Biochemist: The starting design is a nanobody against the anti-sigma F factor antagonist from Bacillales Family X. Incertae Sedis.

The target sequence is: MFALETEKRDQVLIVRLSGELDHHTAPELRTALDRAIDGDGVRDIVLNLSALSFMDSSGIGVLLGRYKKVQSVGGRLVVCGLGPTVRRIFELAGLLKILTVAASEAEALDALGVA

The nanobody sequence is: EVQLQESGGGLVQAGGSLRLSCAASGRTDSIIFMGWFRQAPGKEREFVAEIIVVYGRTYYADSVKGRFTISRDNAKNTVYLQMNSLKPEDTAVYYCAAYAVLPIFEIYWGQGTQVTVSS

Backbone model:
Amino acid sequence: MFALETEKRDQVLIVRLSGELDHHTAPELRTALDRAIDGDGVRDIVLNLSALSFMDSSGIGVLLGRYKKVQSVGGRLVVCGLGPTVRRIFELAGLLKILTVAASEAEALDALGVA
Amino acid sequence: EVQLQESGGGLVQAGGSLRLSCAASGRTDSIIFMGWFRQAPGKEREFVAEIIVVYGRTYYADSVKGRFTISRDNAKNTVYLQMNSLKPEDTAVYYCAAYAVLPIFEIYWGQGTQVTVSS
């Protein structure tokens, strides 16, 4: 079952996903990230995928679209916690060359300069 | 580049069946996902079905689940959409899509094939 949890620390939003990110669930993530960027003073996003078991083309589309959106407001999007299946999808889709990937939430926050 | 050629569209009575084919050519070893979208007159293009090439996993829009089946042949260059129990609401131009990295992740579209379901 897909779930989306958020935690805001100053201008950084931590988003934790569980389940699968596919055509049925990707719109929920898109809406949450757009609202945060557009209206909630969020500049940087940490996207924790450690409980995400699978991702399809729509999930990739949301990630890339939100990466560009965050970048356009001077922020950064950092992804962390890739399991084997999602990492394989990232590799096949060339996302490791585009997205910043950290091993853990702690490393992602450190990369953003947040203690 | 990836080129996609759809076939198998046509006119069919409600309750009938059609099988669409999409043949991919060019740099097909770069394809990660393949699928089908459709666009009815006056509406936006909508997702129908997708197959994830390396895992063989399939996804369907709720409106077609249980009636349509996406499949891929052993050669990996052709996908099919078996459409059963067709309804007038399924009338649309059906587009094949391929998601490939060339050199970045992008979607490639076919020219479309018309499916018309008469009552």

How does it sit, numbering each chain sequentially rather than by an antibody scheme?

Structural biologist: Every structure and outcome here is computed, not measured. The binder's Phe33, in CDR1, lies against target Asp56, Ser57 and Ile60. In CDR2, Glu50 hydrogen-bonds to target His23 and Ser57, Arg57 forms a salt bridge with target Glu20, and several side chains surround target Phe54. CDR3 meets the target's helical Ser57, Ile60, Leu64 and Ala93.

Biochemist: What does Phe33Asn do to the binder?

Structural biologist: The predicted effect is strongly negative. A small polar amide replaces the ring covering target Asp56, Ser57 and Ile60, and no reliable pose emerges. The lost packing is a plausible cause.

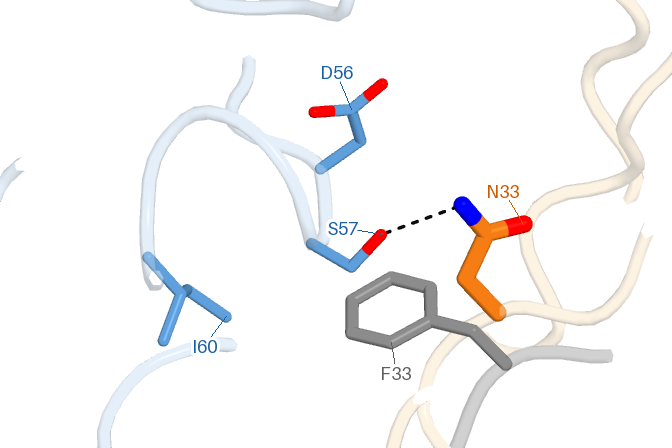
Phe33Asn beside target Asp56, Ser57 and Ile60, with the old side chain gray, the new one orange and target residues blue. Only one of the repeated predictions is pictured each time, with dashes for its possible hydrogen bonds; a bond that most other predictions lack is treated as absent in the text.

Biochemist: And Phe33Tyr+Arg57Phe?

Structural biologist: That design is predicted to bind far worse, and its placement is uncertain. It adds a hydroxyl to the CDR1 ring and removes the charge that pairs with target Glu20. Either could be responsible.

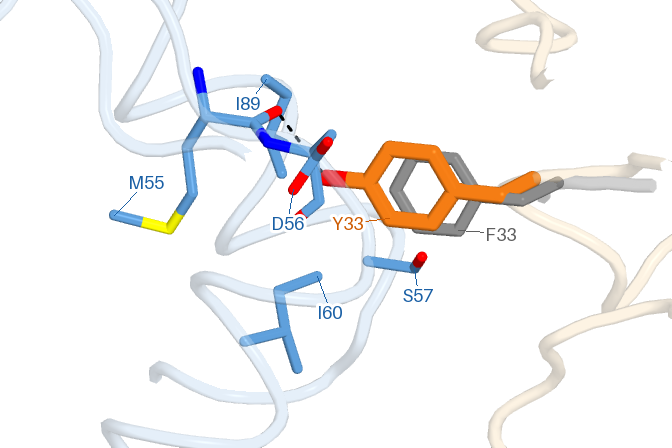
Phe33Tyr with target Asp56, Ser57 and Ile60.

Biochemist: What about Ile52Tyr, in CDR2?

Structural biologist: Predicted binding is about the same, so the start remains the incumbent. Tyrosine keeps the contact with target Phe54 and trades target Asp56 for Ile89, while binder Tyr55 loses target Phe54 and Thr85. Gains and losses may cancel.

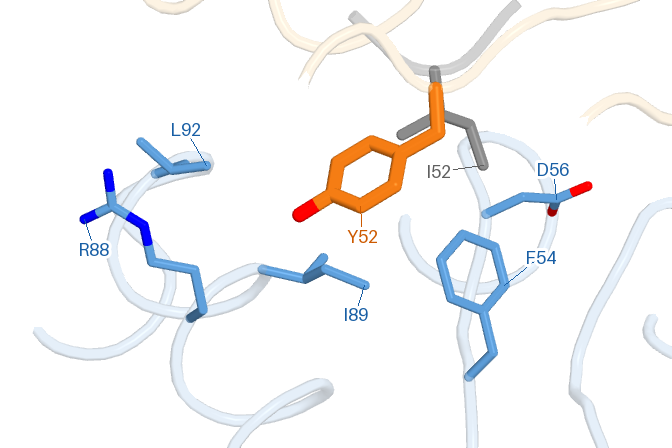
Ile52Tyr among target Phe54, Asp56 and Ile89.

Biochemist: How does Glu50Ser+Tyr99Gln fare?

Structural biologist: It has a large negative predicted effect. Both original residues meet target Ser57, the glutamate through hydrogen bonds and the CDR3 tyrosine through packing. Smaller replacements may leave it unsupported, though there is no trustworthy pose to confirm that.

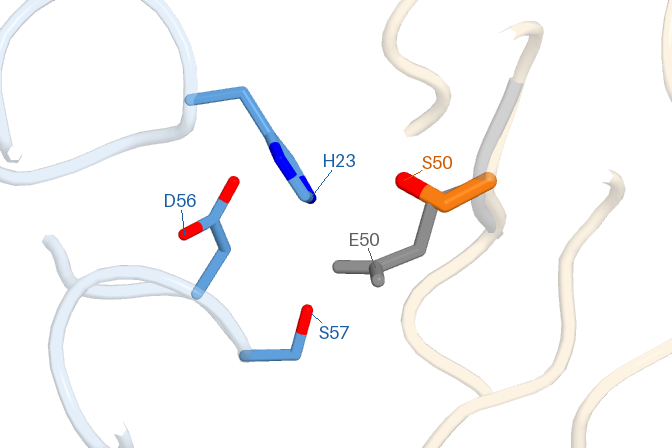
Glu50Ser laid onto the earlier design's pose, near target His23, Asp56 and Ser57.

Biochemist: And Val101Met, in CDR3?

Structural biologist: It is predicted to bind worse. Valine rests on target Ala93, and the longer methionine also reaches target Gly94. The extra contact brings no benefit, perhaps because a flexible chain is costly to hold still.

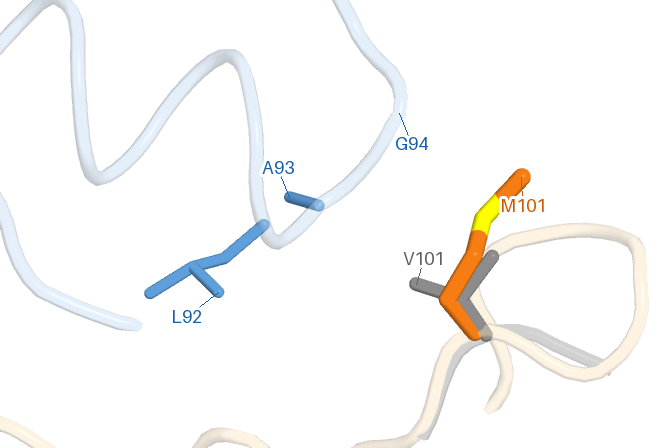
Val101Met beside target Leu92, Ala93 and Gly94.

Biochemist: What happens with Ile52Val?

Structural biologist: The predicted effect is positive, and this becomes the incumbent. One carbon shorter, valine still touches target Phe54 but no longer Asp56. It may preserve useful hydrophobic packing without crowding a charged group.

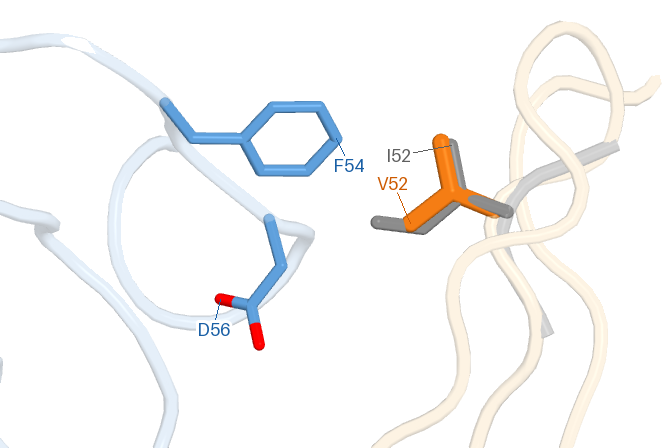
Ile52Val with target Phe54 and Asp56.

Biochemist: On that background, what does Ile32Val+Val101Asn do?

Structural biologist: The design is predicted to bind better, and both substitutions carry forward. In CDR1, residue 32 goes from touching target Leu92 and Ala93 to Leu92 alone. Asn101 retains valine's contact with target Ala93, and binder Tyr55 gains target Arg88. Neither substitution can be credited separately.

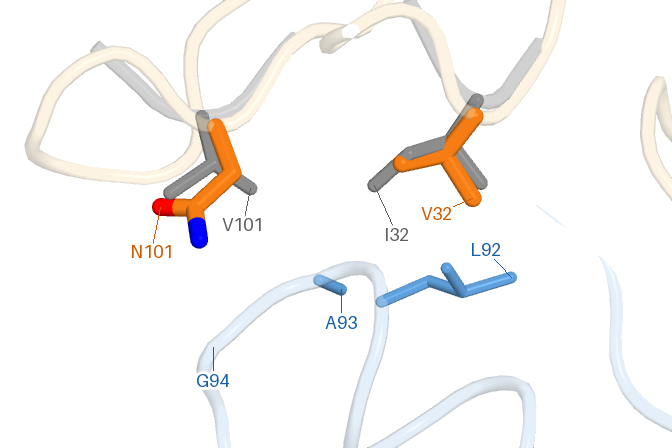
Ile32Val+Val101Asn near target Leu92, Ala93 and Gly94.

Biochemist: How about Glu50Lys+Tyr99His?

Structural biologist: Predicted binding is far worse, with no dependable arrangement of the complex. Glu50 sits near the similarly charged target Asp56, so lysine might look attractive. However, lysine cannot accept hydrogen bonds from target Ser57, and histidine offers that residue a smaller ring than tyrosine does. Either loss might outweigh any electrostatic gain.

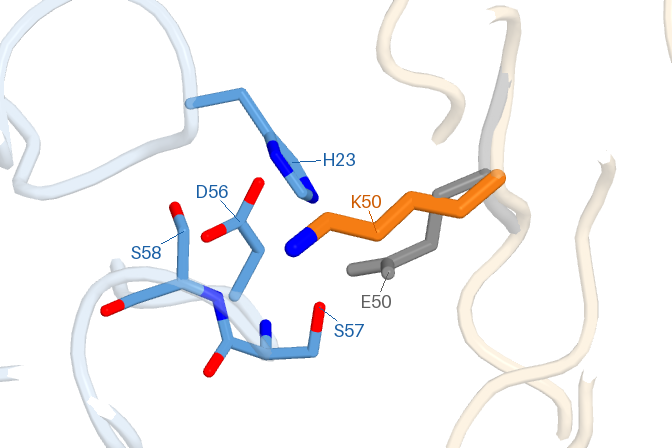
Glu50Lys superimposed on the earlier design's pose, with target His23, Asp56 and Ser57.

Biochemist: And Arg57Ile?

Structural biologist: The predicted effect is strongly negative. Isoleucine still lies against target Phe54, but the salt bridge to target Glu20 disappears. Since this is the only substitution, it suggests that the charge pair matters and hydrophobic contact cannot replace it.

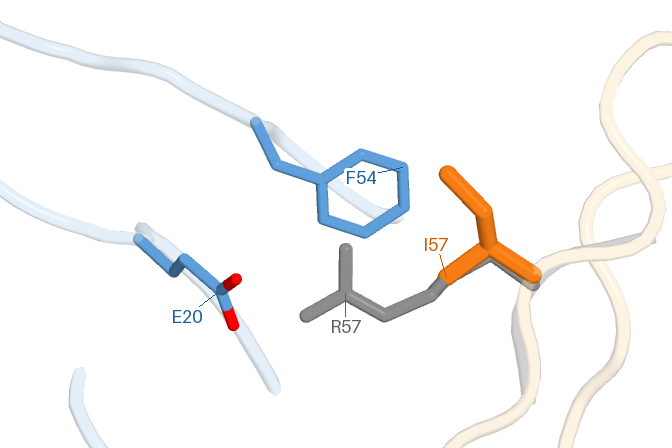
Arg57Ile beside target Glu20 and Phe54.

Biochemist: What does Phe33Asn do in the current incumbent?

Structural biologist: Again the design is predicted to bind far worse, and it cannot be placed reliably. The substitutions adopted so far apparently do not reduce the need for a ring over target Asp56, Ser57 and Ile60.

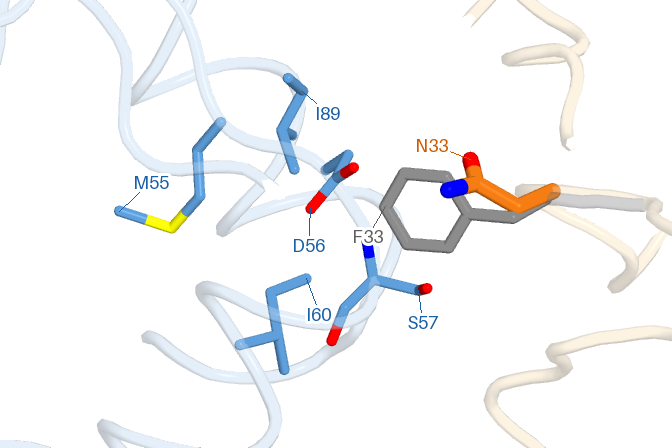
Phe33Asn laid onto the earlier design's pose, near target Asp56, Ser57 and Ile60.

Biochemist: What comes of Tyr55Phe+Ile107Val?

Structural biologist: The predicted effect is neutral, and the incumbent stays. Phenylalanine touches the same target residues as tyrosine, namely Phe54, Thr85, Arg88 and Ile89, so the hydroxyl seems dispensable here. Residue 107, in CDR3, has no persistent target contact in either form.

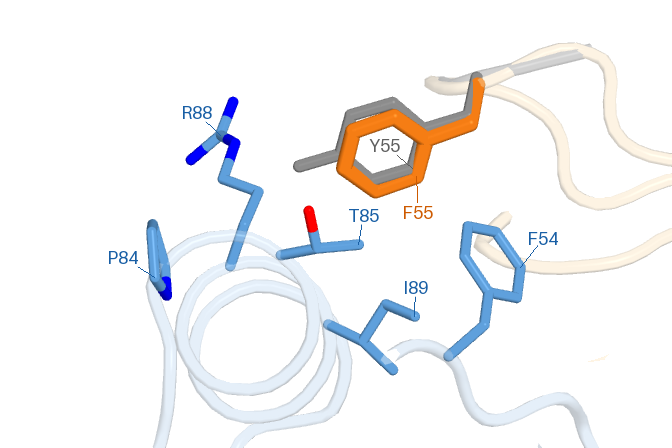
Tyr55Phe among target Phe54, Thr85, Arg88 and Ile89.

Biochemist: And Tyr55Lys+Phe105Tyr?

Structural biologist: That pair is predicted to bind much worse, leaving the pose unresolved. Lysine replaces a broadly packed ring with a positive charge near target Arg88, which could be unfavorable. The CDR3 ring on target Ile60 and Ala93 also gains a hydroxyl, so the cause is not isolated.

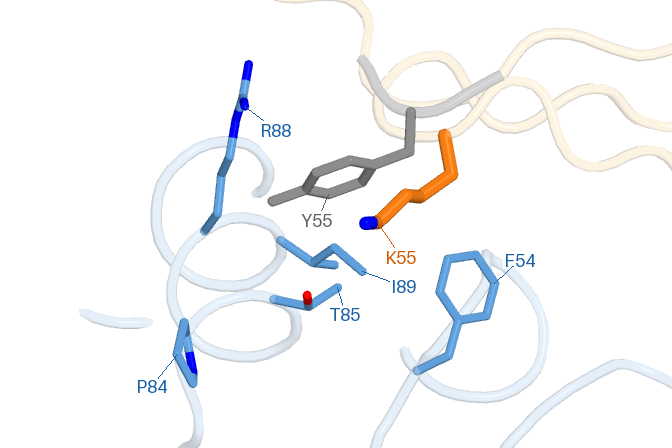
Tyr55Lys with target Phe54, Thr85, Arg88 and Ile89.

Biochemist: What about Asn101Ile?

Structural biologist: Its predicted effect is large and negative. Asparagine touches target Ala93, whereas isoleucine yields no convincing pose. Hydrophobicity alone is an unlikely reason, since valine is accommodated in earlier designs. Together with the methionine result, this suggests limited room.

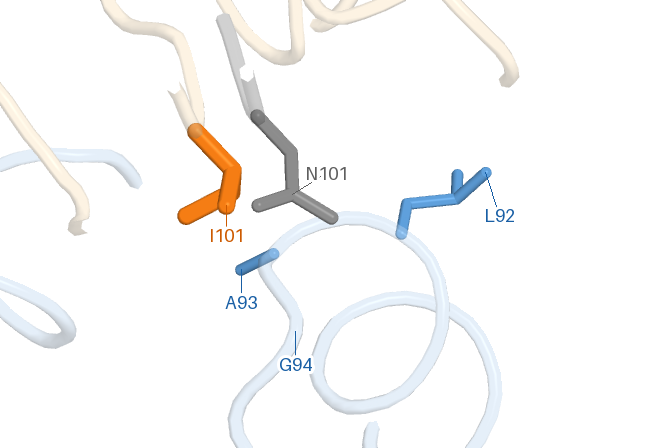
Asn101Ile beside target Leu92, Ala93 and Gly94.

Biochemist: How does Tyr59Gly+Phe105Tyr turn out?

Structural biologist: It is predicted to bind better and becomes the incumbent. In CDR2, glycine gives up tyrosine's hydrogen bond to target Glu20 and its packing against target Asp22, Phe54 and Asp56. Tyr105 keeps target Ile60 and Ala93 and adds Leu64. Elsewhere, binder Val32 gains target Ala93, while binder Tyr55 leaves target Phe54 and hydrogen-bonds to the backbone of target Thr85. The contacts do not readily explain why losing so much at position 59 is tolerated.

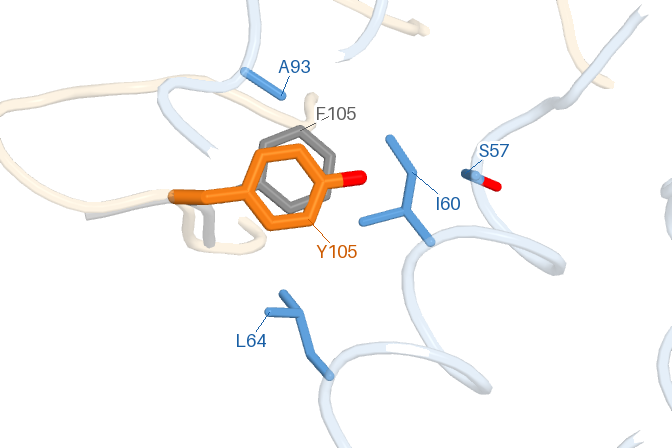
Phe105Tyr among target Ile60, Leu64 and Ala93.

Biochemist: And Phe33Val+Tyr105Arg?

Structural biologist: The predicted effect is strongly negative, and no credible complex results. Both rings that touch target Ile60 are gone. Valine may cover too little surface, and arginine brings a charge to the nonpolar patch formed by target Ile60, Leu64 and Ala93.

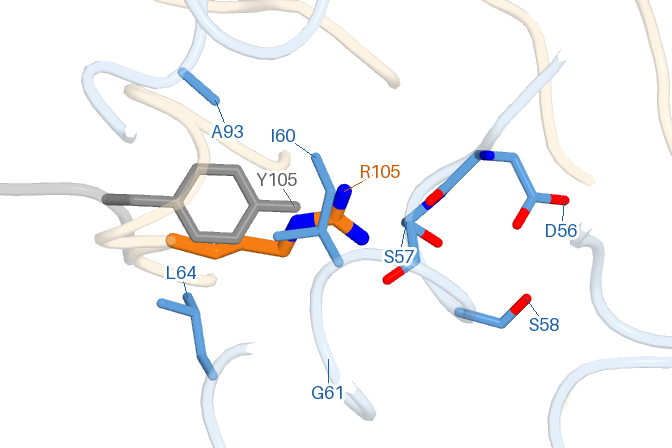
Tyr105Arg overlaid on the earlier design's pose, with target Ile60, Leu64 and Ala93.

Biochemist: What does Glu50Asn+Tyr99Gln give?

Structural biologist: Far worse predicted binding, with the binder's position in doubt. Asparagine removes the negative charge near target Asp56 but may be too short to reproduce glutamate's hydrogen bonds to target Ser57. The ring against that serine is lost too, so the effects cannot be separated.

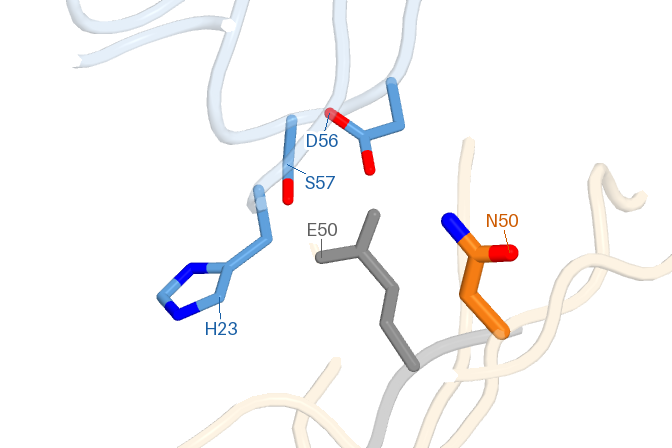
Glu50Asn near target His23, Asp56 and Ser57.

Biochemist: How about Phe33Trp+Asn101Ser?

Structural biologist: This design is also predicted to bind much worse and lacks a well-defined pose. Tryptophan may be too bulky for phenylalanine's place against target Asp56, Ser57 and Ile60, or serine may fit target Ala93 less well than asparagine does.

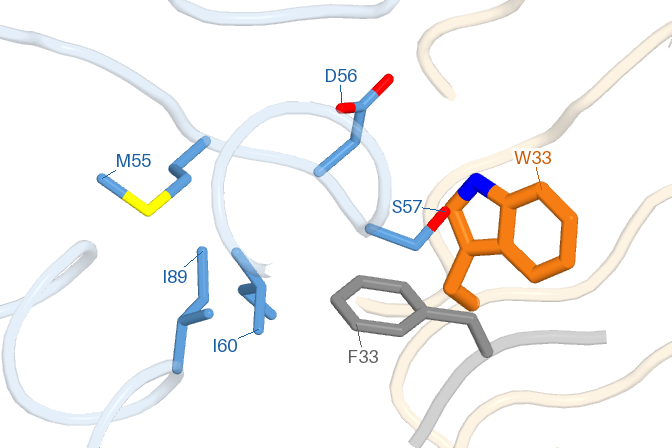
Phe33Trp beside target Asp56, Ser57 and Ile60.

Biochemist: And Tyr105Phe+Ile107Val?

Structural biologist: Predicted binding is essentially unchanged, so the incumbent stands. Phe105 keeps target Ile60 and Ala93 but loses Leu64, and residue 107 still makes no lasting contact. Binder Val32 loses target Ala93, and binder Tyr55 loses its hydrogen bond to target Thr85. Those contacts therefore seem optional, which hints that Tyr59Gly contributes to the earlier gain, although no design tests it alone.

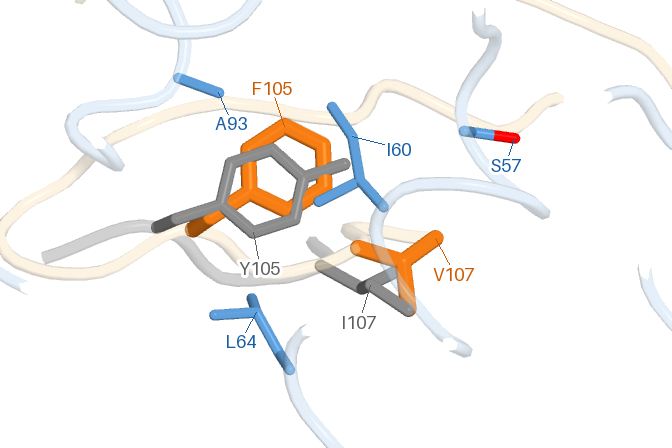
Tyr105Phe+Ile107Val with target Ile60, Leu64 and Ala93.

Biochemist: Which design is best overall?

Structural biologist: The one carrying Ile32Val+Ile52Val+Tyr59Gly+Val101Asn+Phe105Tyr. It is predicted to bind far better than the start, with a confidently modelled interface.

Its sequence is: EVQLQESGGGLVQAGGSLRLSCAASGRTDSIVFMGWFRQAPGKEREFVAEIVVVYGRTGYADSVKGRFTISRDNAKNTVYLQMNSLKPEDTAVYYCAAYANLPIYEIYWGQGTQVTVSS

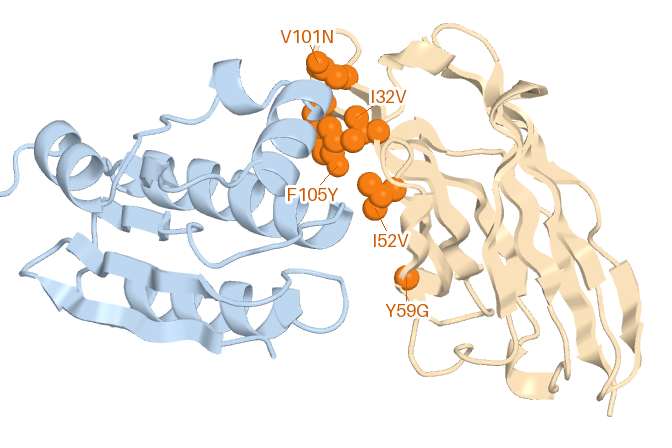
The final complex, with the target pale blue, the binder pale orange and side chains that differ from the start as orange spheres.

Biochemist: So what does this target want from a binder?

Structural biologist: The predictions favor aromatic packing supported by specific polar contacts. Binder Phe33 covers target Asp56, Ser57 and Ile60. Either phenylalanine or tyrosine suits position 55, against target Thr85, Arg88 and Ile89, and position 105, against target Ile60 and Ala93. Arg57 supplies the positive charge for target Glu20, while Glu50 and Tyr99, only ever changed together, hold target Ser57.

Around these, the predictions favor compact residues: valine at 52 and, as parts of paired substitutions, valine at 32, asparagine at 101 and glycine at 59. They disfavor replacing Phe33, removing the salt bridge, disturbing the Glu50 and Tyr99 pair, or putting methionine or isoleucine at 101. Positive charges in place of the rings at 55 and 105 also look risky, though that evidence comes only from paired substitutions.